Mutating an antibody Fv against a bacterial ESAT-6-like protein

The surface covered by this antibody was a helical face of a bacterial ESAT-6-like protein, where nonpolar side chains lay among glutamines, an arginine and a histidine. Every gain, loss and tie described here, like every structure, was computed rather than measured.

Target sequence: MPSSHLPTEDLRRLASELGRAGRVNDEALAGLDRSLAALEVKWSGAAQEAFYRQFQSLRPQMARLGVHLQLVAQQVEALVQRFESVDRS

Starting antibody: VH: QVQLVQSGAEVKKPGASVKVSCKVSGYTDDVYIIHWVRQAPGKGLEWMGGFVLDFDFPIYAQKFQGRVTMTEDTSTDTAYMELSSLRSEDTAVYYCATSEIINGQPRGMDPWGRGTLVTVSS VL: QSALTQPPSASGSPGQSVTISCTGTSSDTGGFDYVSWYQQHPGKAPKLMIYEVSKRASGVPDRFSGSKSGNTASLTVSGLQAEDEADYYCSSGGKSLFSPVFGTGTKVTVL

The two are predicted to dock like this:
């Protein structure tokens, strides 16, 4: 059996980048939530209501993207860990 | 309000497999993890693994790698945990529980199913 | 991955306070911002009491409080009542936020 050369350092870096992208996404969503809550106190009417409906549609999509980025990061780390455990045995 | 309904008690012989179900209802557009946690008689809680609903990415505790499979049937909103090569020490109550993920962070497990007793005896 | 260490038992008289510790190793440090506490009465499923170290779950009385310092989280039950007699478990993420680790459990007895 050839010993597969897995680029483990590069894959760990990719996992770290994916995790960071997820955190940036989640921080942005939290910031938007805060800004919109503050704005809701100051802004009312049909235009505000239409805007808030659009944000309510957007918010779940951003939340799902953040989770997806974290899950892919975890899968990449698990791949590296499986390779290293088999390689050591 | 999320509700979890688990399948009924099971009696199995050593070497068999068991498949416990957890029907999920009442969840929102948020992201949820279904956890599987077991508790042997007189013992503590033991996390077995989890499955993010709608993401087809199970994560297993290392102790159960190779013996456990966690799946979801999205057409019936039912999660499954299958444990193979059963031994007497697998006798336990098996719980499903949910965690909501908010801003990338899982909250605590709430609610919990009522549990499914699996008895492994010869 | 190591389990979180709790004292096996704790006790108090009605009206007193009981504090339960939950200690991780240094490898668990990243997970201690997301400690949860569960109460379990005999024959029942666990019930979430505290999440994110100190936030009470819905319907949980304010005599239940949580805190942390370093790798140790604490649950305090003040004004102890008979119904508080139960097993208590902490939970925290290990190296991954989607892979929780439970504590060893503490049996609380109300004298």
């Amino acid at each position: 059996m050839p010993s597969s050369h897995l680029p483990t350092e590069d894959l760990r870096r990719l996992a770290s980048e994916l995790g960071r992208a997820g955190r940036v996404n989640d921080e942005a969503l939290a910031g938007l939530d805060r800004s919109l809550a503050a704005l809701e106190v100051k802004w009312s009417g049909a235009a505000q209501e239409a805007f808030y409906r659009q944000f309510q549609s957007l918010r779940p999509q951003m939340a799902r993207l953040g989770v997806h980025l974290q899950l892919v990061a975890q899968q990449v780390e698990a791949l590296v860990q499986r390779f290293e455990s088999v390689d050591r045995s | 309000q999320v509700q979890l309904v688990q399948s009924g008690a099971e009696v199995k012989k050593p070497g068999a497999s068991v498949k416990v179900s957890c029907k999920v209802s009442g969840y929102t557009d948020d992201v949820y993890i279904i956890h599987w946690v077991r508790q042997a008689p007189g013992k503590g809680l033991e996390w077995m693994g989890g499955f993010v609903l709608d993401f087809d990415f199970p994560i297993y505790a290392q102790k159960f790698q190779g013996r456990v499979t966690m799946t979801e049937d999205t057409s019936t909103d039912t999660a499954y945990m299958e444990l193979s090569s059963l031994r007497s020490e697998d006798t336990a109550v098996y719980y499903c529980a949910t965690s909501e993920i908010i801003n990338g962070q899982p909250r605590g497990m709430d609610p919990w199913g009522r549990g499914t007793l699996v008895t492994v005896s010869s | 991955q190591s389990a979180l260490t709790q004292p096996p038992s704790a006790s108090g008289s009605p009206g007193q306070s009981v504090t339960i510790s939950c200690t991780g190793t240094s490898s668990d440090t990243g997970g201690f911002d997301y400690v949860s506490w569960y109460q379990q009465h005999p024959g029942k499923a666990p019930k979430l009491m505290i999440y994110e170290v100190s936030k009470r779950a819905s319907g949980v009385p304010d005599r239940f409080s949580g805190s942390k310092s370093g790798n140790t989280a604490s649950l305090t039950v003040s004004g102890l009542q008979a119904e508080d007699e139960a097993d208590y478990y902490c939970s925290s993420g290990g190296k991954s936020l989607f892979s929780p680790v439970f504590g060893t459990g503490t049996k609380v007895t109300v004298l």

Numbering is sequential along each chain, and antibody residues are marked heavy or light. At the start, heavy V31, V52, F55 and I101 gathered around target V67, while heavy V52, F55 and F57 and light F98 covered target L71, one helical turn away. Hydrogen bonds joined the heavy G104 backbone to target Q70 and light S96 to target Q74. Each variant was made from the best design so far, called the working design.

The first variant, heavy F55->W + light L97->F, loosened the predicted hold on the target. Heavy F55 had rested against target R64, V67, H68 and L71, whereas light L97 only grazed target Q70. The mutant could not be placed reliably, so no new contacts explained the loss.

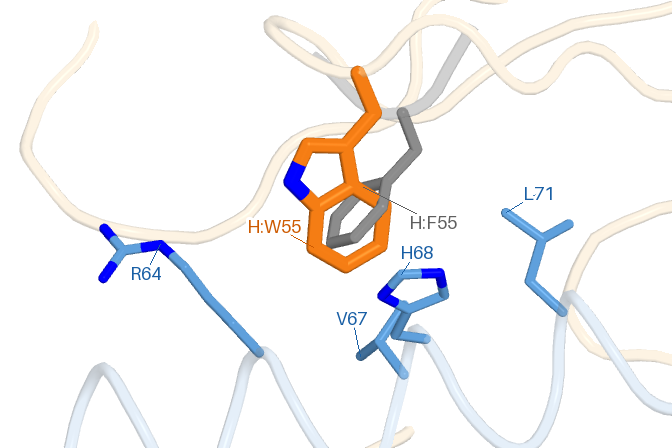
Heavy F55->W is shown with target R64, V67, H68 and L71, with the old side chain gray, the new one orange and target residues blue. Dashes in these pictures mark polar contacts in a single prediction; the text goes by what most predictions agree on, which may be fewer bonds.

Carrying heavy D29->G + heavy F57->N, the antibody was predicted to bind much like the working design, which stayed unchanged. Heavy position 29 lost its contact with target P60, but heavy D30 took it over. The asparagine traded the ring's packing against target L71 and Q75 for a hydrogen bond to Q75, so both losses may have been compensated.

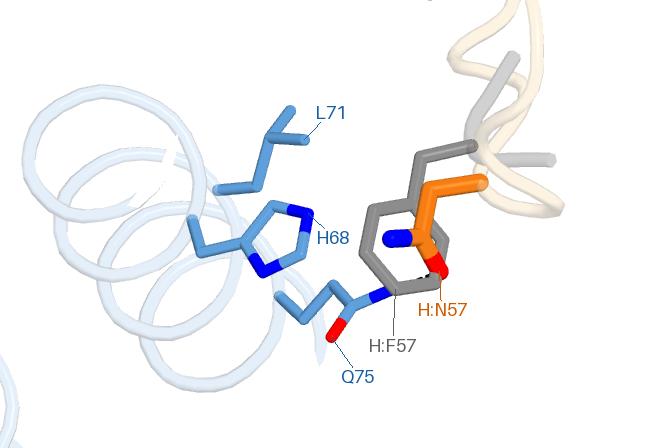
Heavy F57->N is shown with target H68, L71 and Q75.

Heavy I101->L + light L97->D hurt computed binding. The isoleucine had leaned on target V67, and the original light-chain leucine had skimmed target Q70. One mutation moved a side-chain branch and the other added a charge, but without a trustworthy pose their effects remained unexplained.

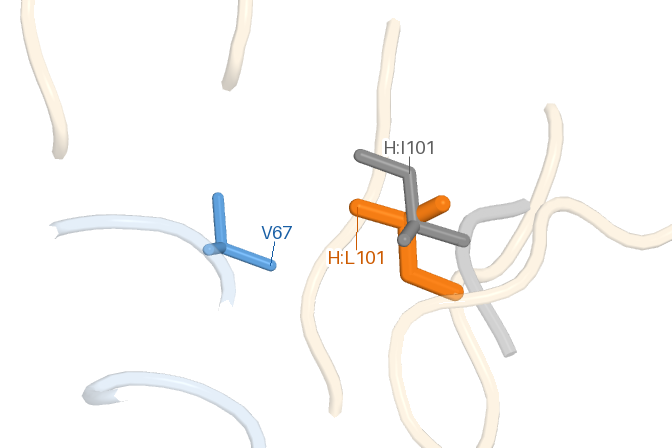
Heavy I101->L is shown with target V67.

After heavy V31->I, the modelled antibody held on more tightly, and this variant became the working design. Isoleucine, one carbon larger than valine, kept the contacts with target R64 and V67 and also reached A63, probably filling more nonpolar space. Elsewhere, the hydrogen bond to target Q74 passed from light S96 to the backbone of light F98.

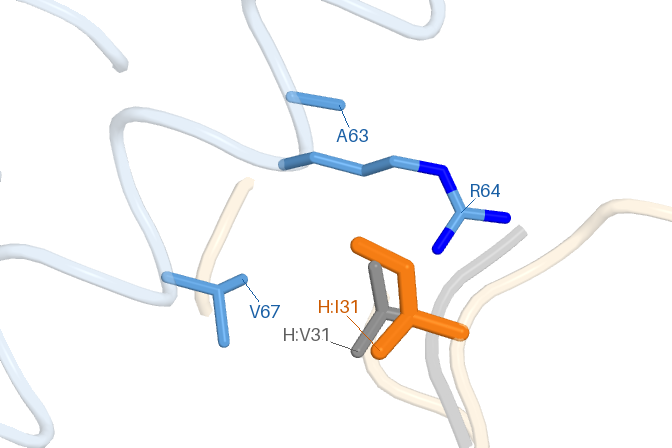
Heavy V31->I is shown with target A63, R64 and V67.

The predicted interface for heavy I31->V + light S96->E was about as good as that of the working design, which was retained. Valine gave up target A63, and glutamate found no steady partner where serine had brushed target Q74. Light F98 lost its hydrogen bond, while heavy D29, heavy F57 and light L97 gained packing. Those gains may have offset the return to valine.

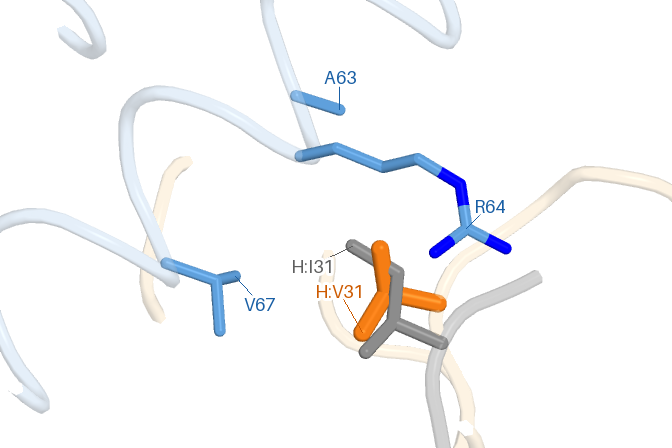
Heavy I31->V is shown with target A63, R64 and V67.

As a result of heavy I101->T, predicted affinity fell sharply. Threonine keeps isoleucine's branching near the backbone but is smaller and carries a hydroxyl, which plausibly made it a poor partner for target V67. No dependable pose was available to check that inference.

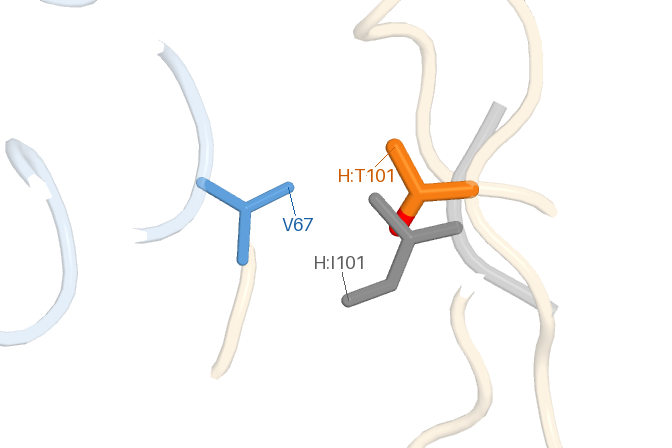
Heavy I101->T is shown with target V67.

With heavy N103->Y + light S96->G, the predicted hold became far tighter, and both mutations entered the working design. The asparagine had hardly reached target D26 and R59. Tyrosine lay against target L29 and A30 and formed a hydrogen bond to D33, a patch well suited to a ring tipped with a hydroxyl. Light position 96 only brushed target Q74 before and after, so the contacts pointed toward the tyrosine, although neither mutation was tested alone.

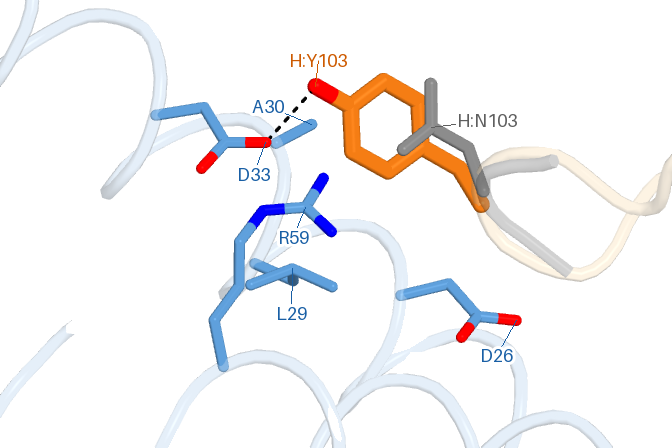
Heavy N103->Y is shown with target D26, L29, A30, D33 and R59.

Carrying heavy I31->S + light S99->G, the antibody was expected to be a weaker binder than the working design. The small, polar serine lost target A63 and only grazed R64 and V67. Glycine removed the hydrogen bond from light S99 to target Q74, and light F98 lost packing against target Q70 and Q74. New contacts, including a salt bridge between heavy D30 and target R59, apparently did not make up the difference.

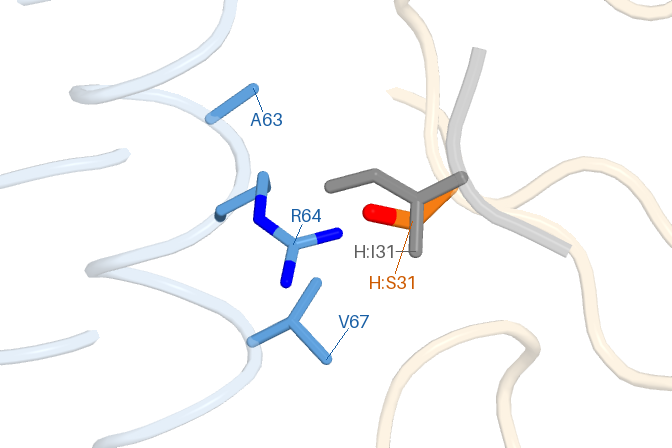
Heavy I31->S is shown with target A63, R64 and V67.

Heavy D29->P + heavy Y103->I hurt predicted binding badly. Isoleucine packed against target D26, L29 and A30 but could not replace tyrosine's hydrogen bond to D33, and the bond from heavy G104 to target Q70 also disappeared. Nonpolar contact alone may have been insufficient here. Proline gave up only a faint contact with target R64, though it could also have constrained its loop.

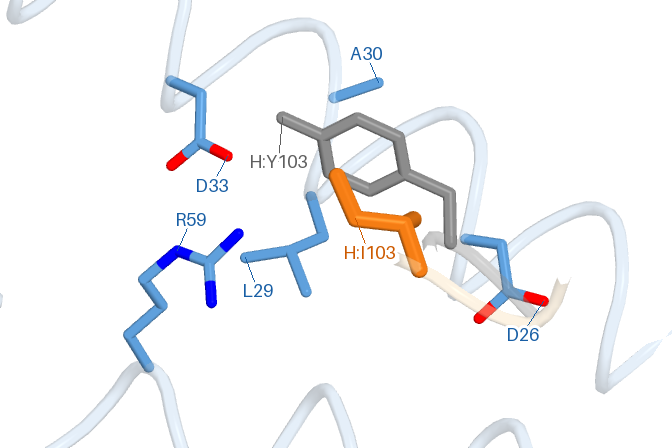
Heavy Y103->I is shown with target D26, L29, A30 and D33.

After heavy I31->Y + light S99->G, the modelled antibody held on far more loosely than the working design. Tyrosine met target A63, R64 and V67, just as isoleucine had, while glycine again removed a hydrogen bond to target Q74. Since the earlier variant with this glycine had suffered less, the large ring may have fitted poorly, although the contacts did not show why.

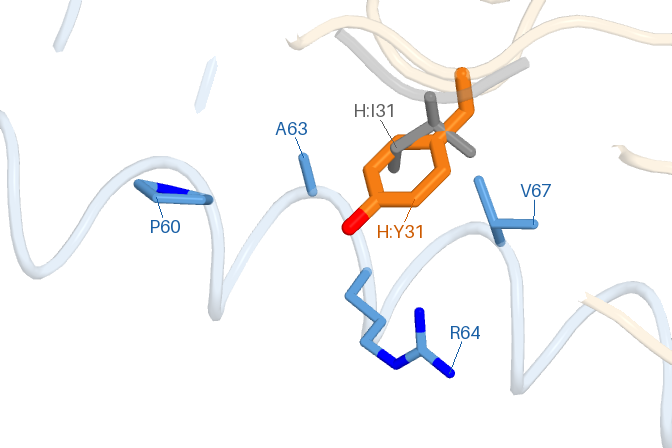
Heavy I31->Y is shown with target P60, A63, R64 and V67.

The computed interface for heavy D29->A + heavy F57->M was roughly equal to that of the working design, and neither mutation was kept. Alanine shed a marginal contact with target R64. Phenylalanine had covered target L71, V72 and Q75, whereas methionine covered H68 and L71, suggesting that a flexible nonpolar chain could stand in for the ring.

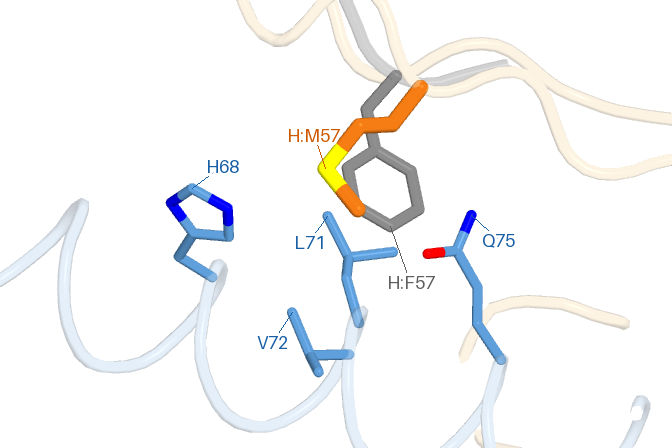
Heavy F57->M is shown with target H68, L71, V72 and Q75.

As a result of heavy Y103->D + heavy G104->F, expected affinity dropped steeply. Tyrosine had engaged target L29, A30 and D33, and the glycine backbone had bonded to target Q70. Aspartate might have been repelled by target D33, and phenylalanine might have crowded the loop, but no reliable pose emerged to support either idea.

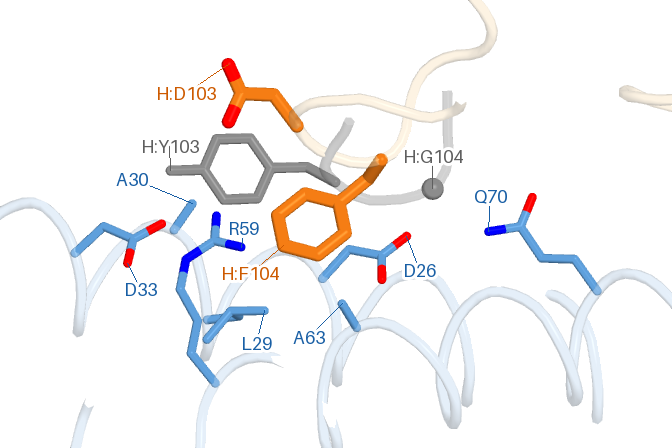
Heavy Y103->D + heavy G104->F is shown with target D26, L29, A30, D33 and Q70.

Heavy F55->L + light F98->Y tightened the predicted hold, and the pair joined the working design. Leucine kept target R64, V67 and H68 but released L71, which heavy I59 now contacted. Tyrosine preserved the old ring's packing against target Q70, L71 and Q74, along with the backbone hydrogen bond to Q74. Heavy G104 lost its bond to target Q70. These contacts did not clearly explain the gain or assign it to either mutation.

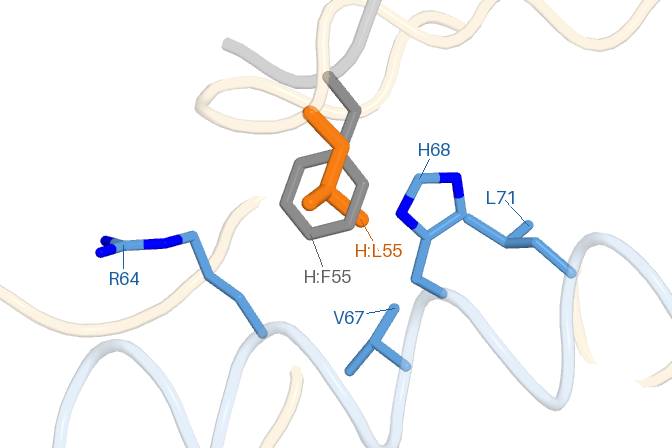
Heavy F55->L is shown with target R64, V67, H68 and L71.

Carrying heavy F57->S + heavy I59->V, the antibody was predicted to bind more weakly than the working design. Phenylalanine had covered target H68, L71 and Q75, and isoleucine had rested on target L71. Both smaller replacements made only glancing contacts, while light Y98 exchanged packing on target Q74 for V67. Thinner coverage around target L71 was a plausible cause.

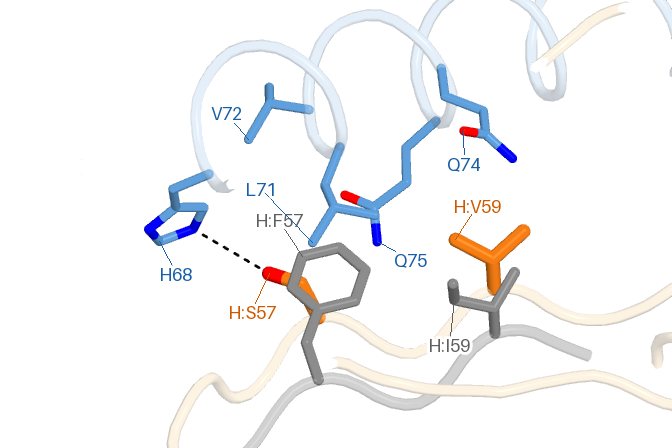
Heavy F57->S + heavy I59->V is shown with target H68, L71, Q74 and Q75.

Heavy G104->E greatly hurt computed binding. Glycine had only skimmed target D26, V67 and Q70. Glutamate pressed against target G22, D26, G66 and Q70 and formed a hydrogen bond to Q70, but it brought its negative charge close to D26. Repulsion, or the loss of glycine's compactness and backbone freedom, probably outweighed the added contacts.

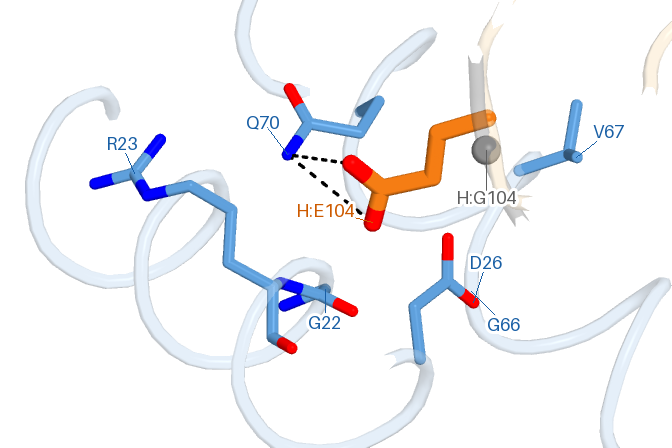
Heavy G104->E is shown with target G22, D26, G66 and Q70.

The best design overall carried heavy V31->I + heavy F55->L + heavy N103->Y + light S96->G + light F98->Y. It was predicted to bind far better than the starting antibody, with a confidently modelled interface.

Final antibody: VH: QVQLVQSGAEVKKPGASVKVSCKVSGYTDDIYIIHWVRQAPGKGLEWMGGFVLDLDFPIYAQKFQGRVTMTEDTSTDTAYMELSSLRSEDTAVYYCATSEIIYGQPRGMDPWGRGTLVTVSS VL: QSALTQPPSASGSPGQSVTISCTGTSSDTGGFDYVSWYQQHPGKAPKLMIYEVSKRASGVPDRFSGSKSGNTASLTVSGLQAEDEADYYCSSGGKGLYSPVFGTGTKVTVL

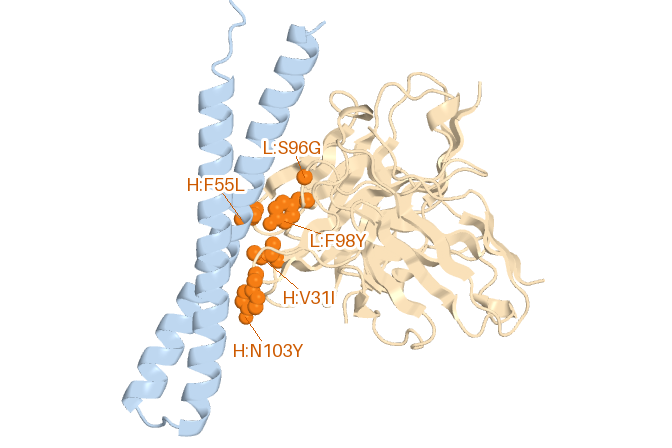
The whole final complex is shown with the target pale blue, the antibody pale orange and side chains that differ from the start as orange spheres.

Taken together, the predictions favored nonpolar coverage of target V67 and L71, with hydrogen bonds around it. Near target V67, they favored isoleucine at heavy 31 and heavy 101. Leucine at heavy 55 and tyrosine at light 98 were supported as a pair. Heavy V52, F57 and I59 covered target L71, although heavy 57 tolerated methionine or a hydrogen-bonding asparagine in double mutants. At heavy 103, the preferred tyrosine both covered target L29 and A30 and bonded to D33, while light S99 and the backbones of light 97 and 98 bonded to target Q74.

The clearest choices to avoid were threonine at heavy 101 and glutamate in place of heavy G104, each of which sharply lowered predicted binding by itself. Paired mutations also argued, less directly, against serine or tyrosine at heavy 31, tryptophan at heavy 55, leucine at heavy 101, shrinking heavy 57 and 59 together, and replacing heavy Y103, light L97 or light S99.